Interviewer: The target is the Activator of Hsp90 ATPase homologue 1/2-like C-terminal domain-containing protein, with this sequence: MSLTLELDYQYATSVEKLWSALTDSSKLAKWVANIHTGQGMENDFKPVVGHRFQFRTQPTEYWDGIIKGEVLIVEEPHRLSYTWESGEKHAVTWTLHDLGNGKVNLHLEQTGISNPQALAGAKYGWSKWCEGLEKLLA

The starting nanobody, numbered sequentially, is: QVQLVETGGGLVQPGGSLKLSCAASGSATKEGTNGWYRQAPGKQRELVATMLNEGITDSEDSVKGRFTISRDNAKNTVYLQMNSLKPEDTAVYYCNAWFIFMFSVFYWGQGTQVTVSS

In silico complex, binder last:
Amino acid sequence: MSLTLELDYQYATSVEKLWSALTDSSKLAKWVANIHTGQGMENDFKPVVGHRFQFRTQPTEYWDGIIKGEVLIVEEPHRLSYTWESGEKHAVTWTLHDLGNGKVNLHLEQTGISNPQALAGAKYGWSKWCEGLEKLLA
Amino acid sequence: QVQLVETGGGLVQPGGSLKLSCAASGSATKEGTNGWYRQAPGKQRELVATMLNEGITDSEDSVKGRFTISRDNAKNTVYLQMNSLKPEDTAVYYCNAWFIFMFSVFYWGQGTQVTVSS
Repeated sequence: MSLTLELDYQYATSVEKLWSALTDSSKLAKWVANIHTGQGMENDFKPVVGHRFQFRTQPTEYWDGIIKGEVLIVEEPHRLSYTWESGEKHAVTWTLHDLGNGKVNLHLEQTGISNPQALAGAKYGWSKWCEGLEKLLA
Repeated sequence: QVQLVETGGGLVQPGGSLKLSCAASGSATKEGTNGWYRQAPGKQRELVATMLNEGITDSEDSVKGRFTISRDNAKNTVYLQMNSLKPEDTAVYYCNAWFIFMFSVFYWGQGTQVTVSS
């Protein structure tokens, strides 16, 4: 019925720097990118519960290039959750765990995925974006 | 809108082979993910094989080694090669297309019947 994607990434960074990369619209635009063109997506994200936001990129033949969301949880600097919608409505939750030795674990949970093919696509998409996030943090 | 048309189904004896084709409109095969599903009588539709962007493929354990998904982007066509067919492979086979990495927007064909009978 509904599938959940869970991924974990470790970054050599501080919790504060990682939190900023997840919540600052100009930093988000550096790693949340159109996977086909590499261009960062314009956005108006703000880490404020109830704030509605969009990420925008060039449309394709089959997609309007827009991902919409509403911020659900902001527990700075450890937990951020929002809806994530383009066609289907999903929920994304990031959890940051300070590992203590200059490393942070970033846990992604995405819920509401309707089928295994969409799950595989989401895994691929987040993996590409999280490679970009690592470069931003370096 | 994406339109998908499956062909190549039919009646085949156990141990036989069939190759299904799925003709897609536009640029459907090169922009995203394609899959083949099947629905046997009285059962739910189940995933058989999938092809992610960049040609990465996977298949379900029940058909692994026997079924292969492929595509020809110049012809905008996805294929399912089915070998060593068994009666339990009898089903309507559907192809689909998915174009949004982060979300599911699915387009389905009408289906093609495969019947494996001695």

Designer: All structures and binding outcomes here are computed, not measured.

Interviewer: If the binder carries glutamine in place of Trp98 and proline in place of Phe99, does binding get stronger?

Designer: Yes, much stronger, by prediction. The starting design has no reliable placement on the target. Now, in CDR3, Pro99 rests against the target's Tyr62, while Gln98 grazes its Gln117. Shedding bulk and stiffening the loop may help it settle, though neither replacement is isolated. This variant becomes the template.

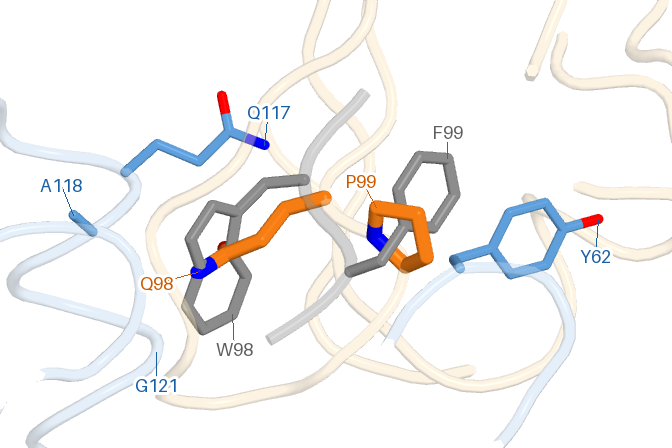
Glutamine 98 and proline 99 near the target's Tyr62 and Gln117, with old side chains gray, new ones orange and target residues blue. Each close-up shows one of several predicted models, with close polar atoms joined by dashes; a bond that most other predictions lack is treated as absent in the text.

Interviewer: Would a variant with alanine in place of Thr50, valine in place of Ile100 and glycine in place of Ser104 bind weaker or stronger?

Designer: Weaker, the prediction says, so the template stays. Ala50 in CDR2 still meets the target's Gln117, and Val100 touches Tyr62 as well as Trp63. Gly104 keeps the backbone hydrogen bond to the target's Ser86 but loses contact with Glu88. That loss may contribute, as may the binder's Ile56 leaving the target's Tyr124.

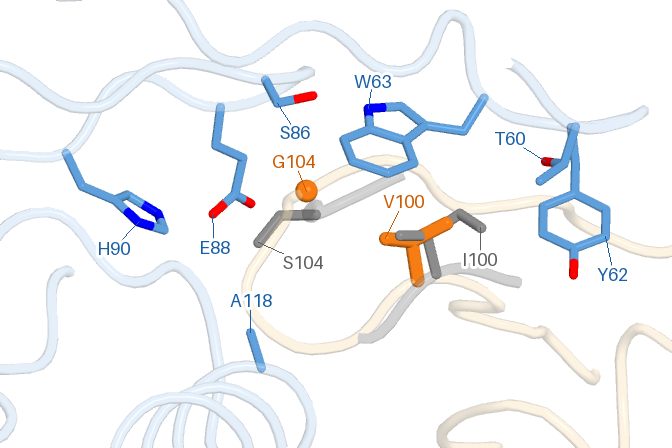
Glycine 104 and valine 100 with the target's Tyr62, Trp63, Ser86 and Glu88.

Interviewer: With lysine in place of Gly35 and threonine in place of Tyr107, is binding better or worse?

Designer: Far worse in the model, which finds no dependable arrangement, so both are dropped. Gly35 in CDR1 only brushes the target's Gln117, and Tyr107 in CDR3 its Tyr62. Such light contacts explain little, but a long lysine may not fit where glycine sits.

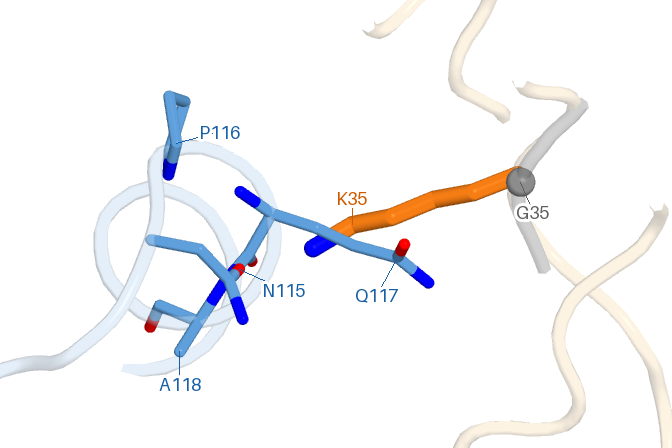
Lysine 35, laid onto the template's pose, near the target's Pro116 and Gln117.

Interviewer: Does serine in place of Met102 make the association less stable?

Designer: Yes, it is predicted to be less stable, and we keep methionine. In the template, this CDR3 residue nestles among the target's Ala122, Gly125, Trp126 and Trp129, with its backbone bonded to Ser86. Serine touches only Trp63, and the binder shifts. A short polar side chain probably cannot fill that greasy pocket.

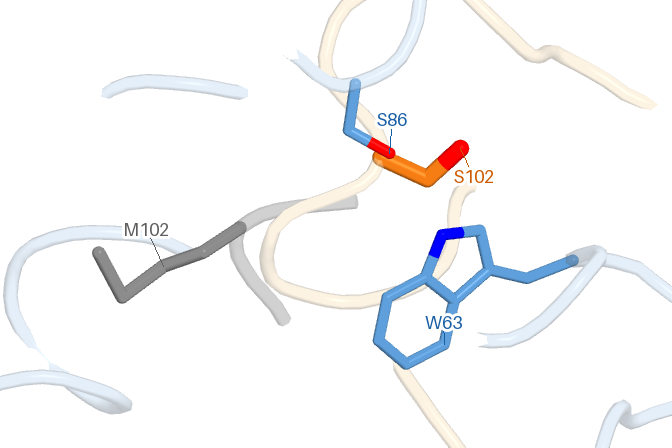
Serine 102 by the target's Trp63 and Ser86, with the old binder laid onto the new pose.

Interviewer: Would asparagine in place of Gly26 and histidine in place of Phe101 strengthen binding?

Designer: No, predicted binding weakens sharply, so neither is kept. Gly26 in CDR1 skims the target's Glu61 and Tyr62, whereas asparagine hydrogen-bonds to Glu61. Phe101 lies against the target's His36 and Tyr124; histidine keeps Tyr124, meets Gly121 and bonds backbone to backbone with Ala122. But the binder's Ser27 and Ala28 lose their backbone bonds to Tyr62, which may offset those gains.

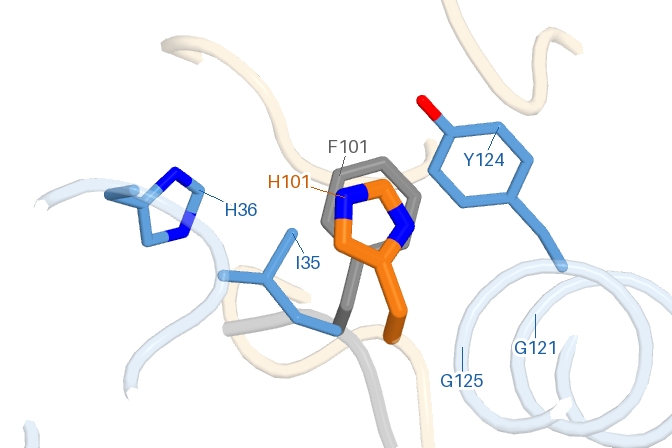
Histidine 101 among the target's His36, Gly121 and Tyr124.

Interviewer: Is a variant with glycine in place of Pro99 and tyrosine in place of Phe103 weaker or stronger?

Designer: Much weaker, by prediction, and the template stands. Gly99 gives up proline's contact with the target's Tyr62. The binder shifts, and the CDR3 ring at 103 leaves the target's Trp63 and Gly87 for Glu88, His90 and Ala118, with a backbone bond to Ser86. Glycine may loosen the loop, although tyrosine could share the blame.

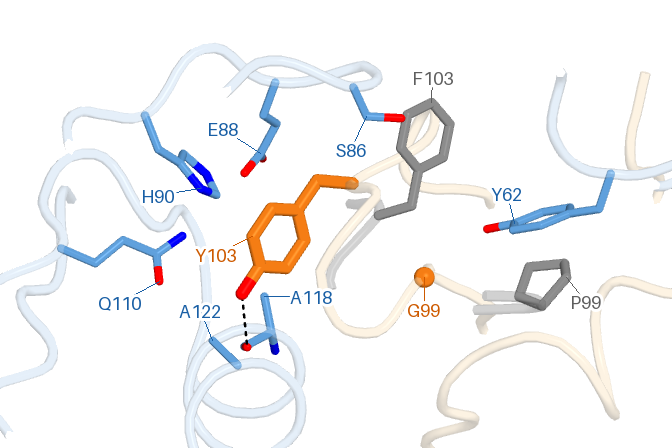
Tyrosine 103 and glycine 99 with the target's Tyr62, Ser86, Glu88 and His90.

Interviewer: What about proline in place of Glu31, glutamate in place of Thr33 and valine in place of Ile100: better or worse?

Designer: Far worse as modelled, with no credible docking, so all are discarded. In CDR1, the template's Glu31 has a backbone bond to the target's His36, and Thr33 hydrogen-bonds to Gln117; Ile100 leans on the target's Trp63. Proline constrains the backbone and glutamate brings charge, so either could upset CDR1, but the cause is unresolved.

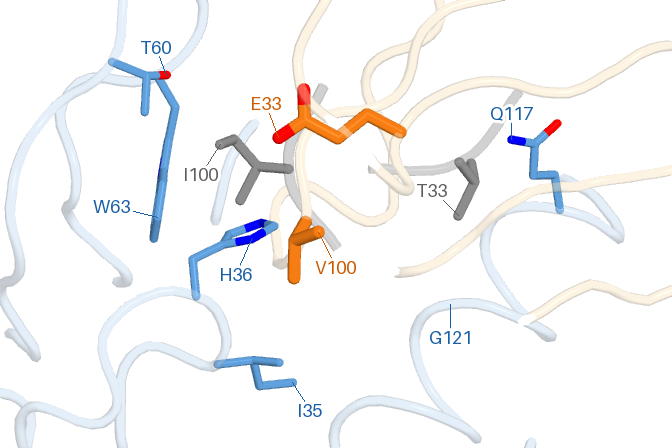
Valine 100 and glutamate 33 near the target's Trp63 and Gln117.

Interviewer: Does isoleucine in place of Leu52 destabilize the association?

Designer: No, the computed association becomes more stable, giving a new template. Leucine in CDR2 touches the target's Ala120, while isoleucine reaches Tyr124 too. Branching nearer the backbone seems to suit this helix face. The binder's Leu47 and Tyr107 also settle against the target's Pro116 and Tyr62, respectively.

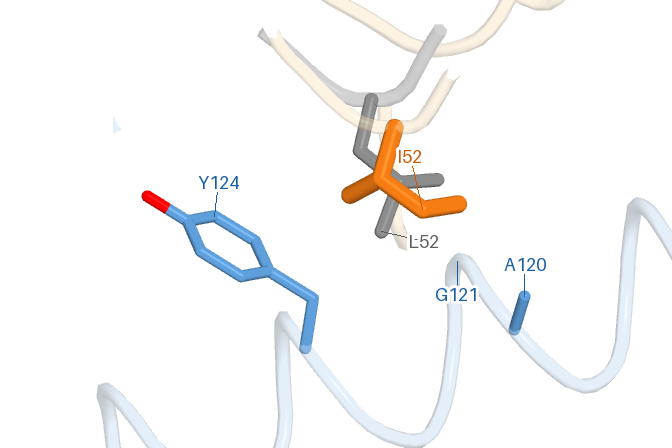
Isoleucine 52 beside the target's Ala120, Gly121 and Tyr124.

Interviewer: If the binder carries glycine in place of Asn34 and serine in place of Ile52, does binding strengthen?

Designer: No, it is expected to weaken greatly, with no trustworthy placement, so the template holds. Asn34 in CDR1 hardly contacts the target's Gln117, but Ile52 covers Ala120 and Tyr124. Losing that hydrophobic cover is a plausible cause, though glycine might also loosen CDR1.

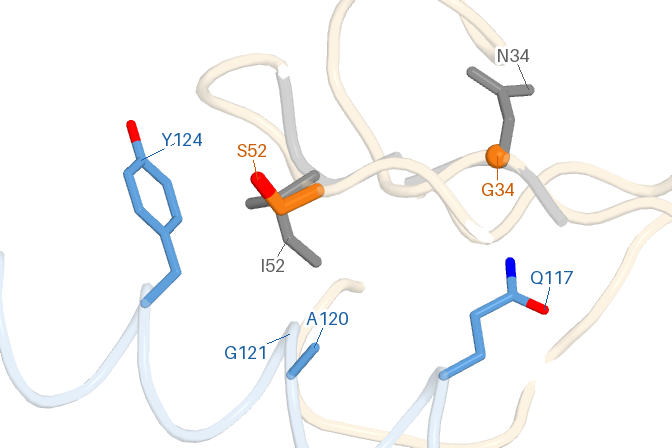
Serine 52 and glycine 34 near the target's Gln117, Ala120 and Tyr124.

Interviewer: Would serine in place of Met102, together with glutamine in place of Phe106, bind weaker or stronger?

Designer: Weaker, by prediction, and neither is retained. Again the binder shifts, and serine trades methionine's pocket for the target's Trp63. Phe106 in CDR3 lies over the target's Gln117 and Ala118, whereas glutamine just brushes Asn115. Serine already does harm alone, so glutamine's share is unclear.

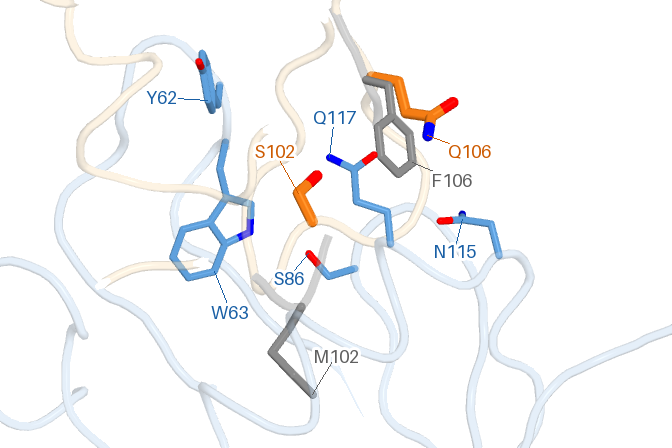
Serine 102 and glutamine 106 with the target's Trp63, Asn115 and Gln117, the old binder laid onto the new pose.

Interviewer: Is binding better or worse with valine in place of Ile52 and tyrosine in place of Phe101?

Designer: Better in the model, and this becomes the template. Valine preserves the contacts with the target's Ala120 and Tyr124. Phe101 touches Tyr124, and tyrosine extends that to Ile35 and Gly121 of the target. The broader contact may explain the gain, but the replacements aren't separated.

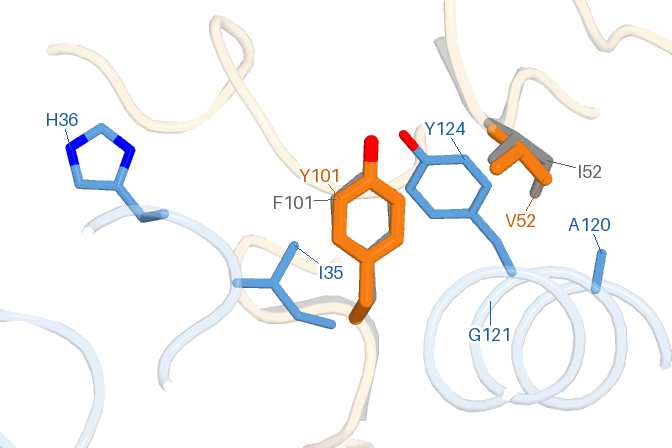
Tyrosine 101 and valine 52 against the target's Ile35, Ala120, Gly121 and Tyr124.

Interviewer: Does aspartate in place of Phe103 make the association less stable?

Designer: No, predicted stability is about the same, so phenylalanine stays. Its ring lies against the target's Trp63, Ser86 and Gly87. Aspartate still touches Trp63 and Ser86, and hydrogen-bonds to Ser86 and the Gly87 backbone. Polar bonds apparently compensate for the lost ring.

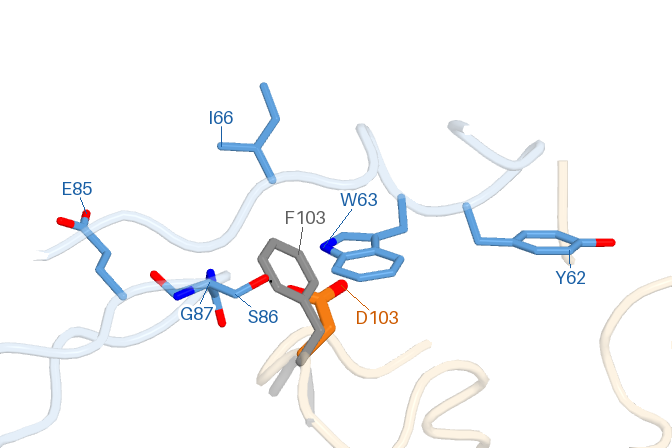
Aspartate 103 beside the target's Trp63, Ser86 and Gly87.

Interviewer: Would leucine in place of Thr50, tyrosine in place of Pro99 and arginine in place of Ser104 strengthen binding?

Designer: No, modelled binding falls steeply, and the template is unchanged. On the target, Leu50 adds Ala120 to Gln117, Tyr99 adds His36 and Trp63 to Tyr62, and Arg104 forms a salt bridge with Glu88 while losing the backbone bond to Ser86. The binder shifts, pulling Tyr101 off the target's Tyr124. The added bulk may disrupt more than it contributes.

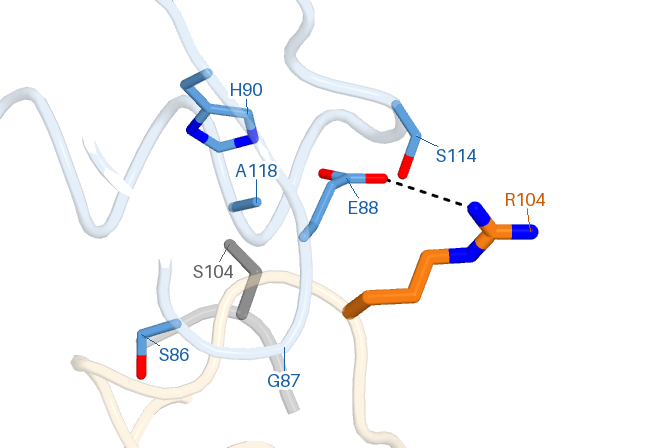
Arginine 104 near the target's Ser86 and Glu88.

Interviewer: Is the variant with phenylalanine in place of Ile100 weaker or stronger?

Designer: Probably neither; the predictions are roughly equal, and isoleucine remains. Both contact the target's Trp63, so the larger ring finds no new partner. The binder's Ser25 and Ser27 gain backbone bonds to the target's Tyr62, without evident benefit.

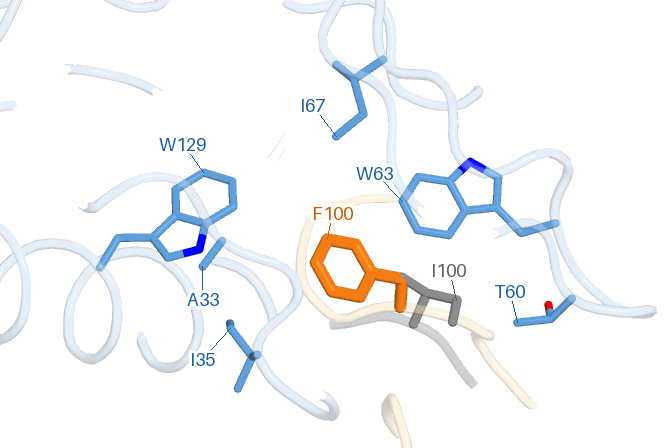
Phenylalanine 100 near the target's Ile35 and Trp63.

Interviewer: With glutamine in place of Thr33, valine in place of Ile56 and valine in place of Pro99, is binding better or worse?

Designer: Far worse, by prediction, so none carries forward. Gln33 still bonds to the target's Gln117, now through that residue's backbone, and Val99 still meets Tyr62. The shorter Val56 in CDR2 loses the target's Tyr124, and the binder's Ser104 loses its bond to Ser86. Reduced reach and a loop freed from proline could both matter.

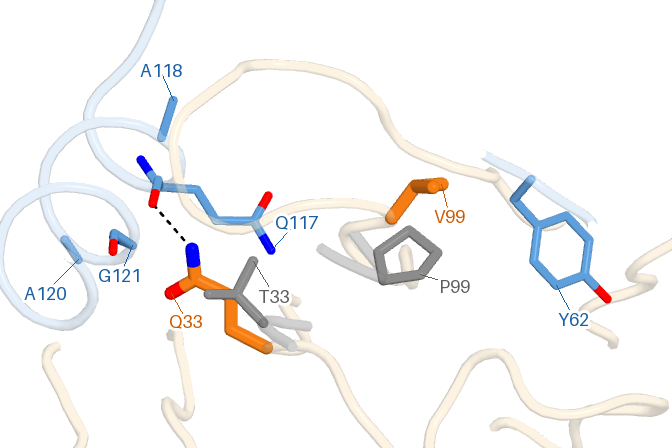
Glutamine 33 and valine 99 with the target's Tyr62 and Gln117.

Interviewer: Do proline in place of Glu31, isoleucine in place of Asn96 and lysine in place of Phe103 destabilize the association?

Designer: Yes, severely in the model, and we keep the template. Pro31 loses a faint contact with the target's His36, and Lys103 keeps Trp63 and Ser86 but not Gly87. Ile96 in CDR3 touches the target's Gln117 but cannot hydrogen-bond as asparagine does, and the binder's Tyr37 loses its bond there too. Leaving that amide short of partners is probably costly.

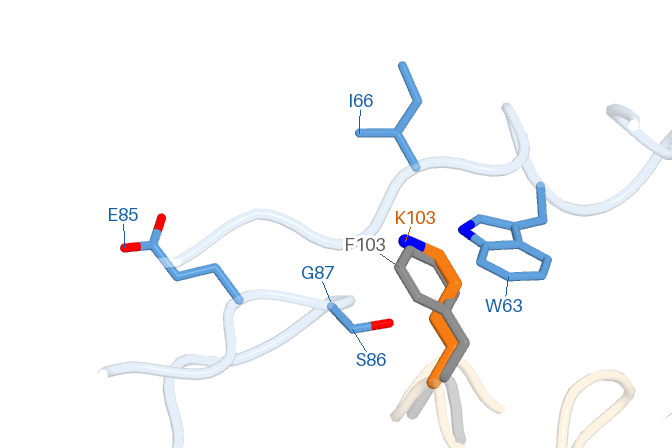
Lysine 103 by the target's Trp63, Ser86 and Gly87.

Interviewer: If the binder carries phenylalanine in place of Gly32, aspartate in place of Phe103 and alanine in place of Ser104, does binding get stronger?

Designer: Yes, it is predicted to, making this the template. The binder shifts. Phe32 in CDR1 meets the target's Tyr62, where glycine has no lasting contact, and neighboring Glu31 bonds to the target's Thr60. Asp103 leaves Trp63 to bond with Asn115 and the Glu88 backbone, despite Glu88's like charge. Ala104 keeps Glu88 but loses the Ser86 bond. Aspartate alone makes little difference, so the gain presumably involves the other replacements.

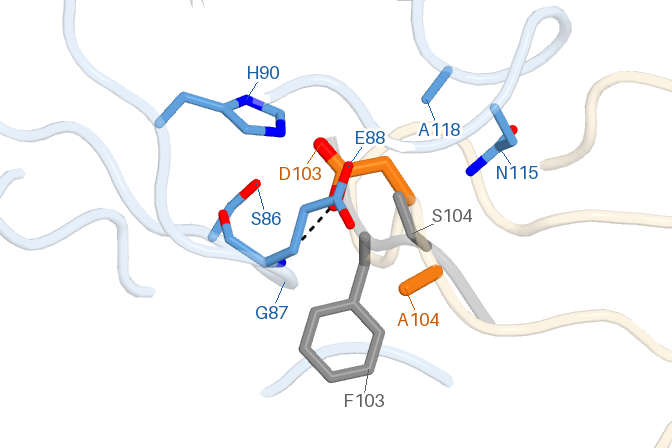
Aspartate 103 and alanine 104 near the target's Glu88 and Asn115, with the old binder laid onto the new pose.

Interviewer: Would serine in place of Lys30 and leucine in place of Gln98 bind weaker or stronger?

Designer: Weaker, the prediction says, so neither is adopted. Position 30 in CDR1 only grazes the target's His36 either way. Gln98 now hydrogen-bonds to the target's Asn115 and the Ala118 backbone, while leucine merely rests against Gln117 and Ala118. Those missing bonds are a likely cause, alongside the binder's Glu31 losing Thr60.

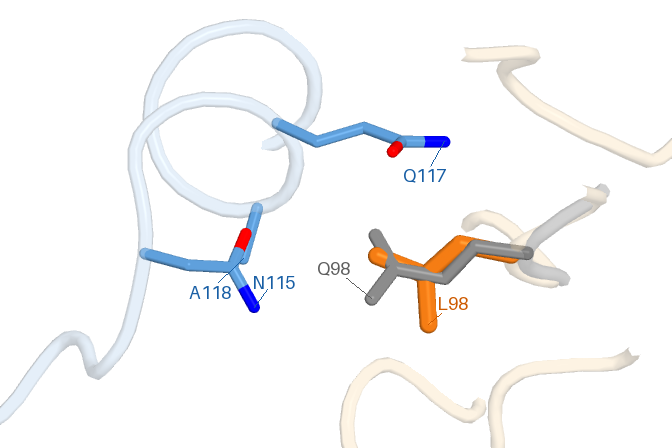
Leucine 98 beside the target's Asn115, Gln117 and Ala118.

Interviewer: Which design comes out best overall?

Designer: The template carrying Phe32, Val52, Gln98, Pro99, Tyr101, Asp103 and Ala104. It has a confidently modelled interface and is predicted to bind far better than the start: QVQLVETGGGLVQPGGSLKLSCAASGSATKEFTNGWYRQAPGKQRELVATMVNEGITDSEDSVKGRFTISRDNAKNTVYLQMNSLKPEDTAVYYCNAQPIYMDAVFYWGQGTQVTVSS

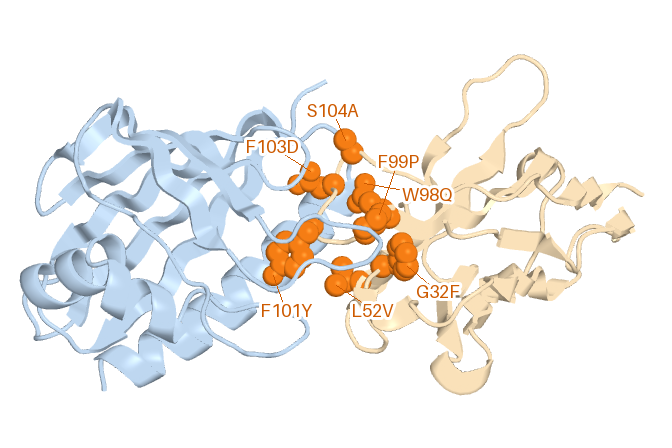
The whole final complex, target pale blue and binder pale orange, with side chains that differ from the start as orange spheres.

Interviewer: What does this target want from a binder?

Designer: The predictions favor hydrogen-bonding side chains around the target's Asn115 and Gln117, supplied by the binder's Thr33, Tyr37, Asn96 and Gln98. They favor branched hydrophobic residues at binder positions 52 and 56, against the helix bearing Ala120 and Tyr124, and rings around the target's Tyr62, from Phe32, Pro99 and Tyr107.

In the final pose, the binder's Tyr101 is central, touching the target's Ile35, His36, Met41, Trp63 and Ile67 and bonding to Ser86 and Gly87. The binder's Met102 now lies by Trp63 and Gly87, so its earlier pocket seems dispensable in this arrangement. Position 103 accepts phenylalanine or aspartate, and position 100 tolerated a larger ring in the earlier pose.

The predictions argue against serine at 102 and, less certainly because other replacements accompany them, against losing Pro99, serine at 52, proline at 31, lysine at 35, and greasy side chains at 96 or 98. A new salt bridge or hydrogen bond is no guarantee of better predicted binding when existing contacts are lost.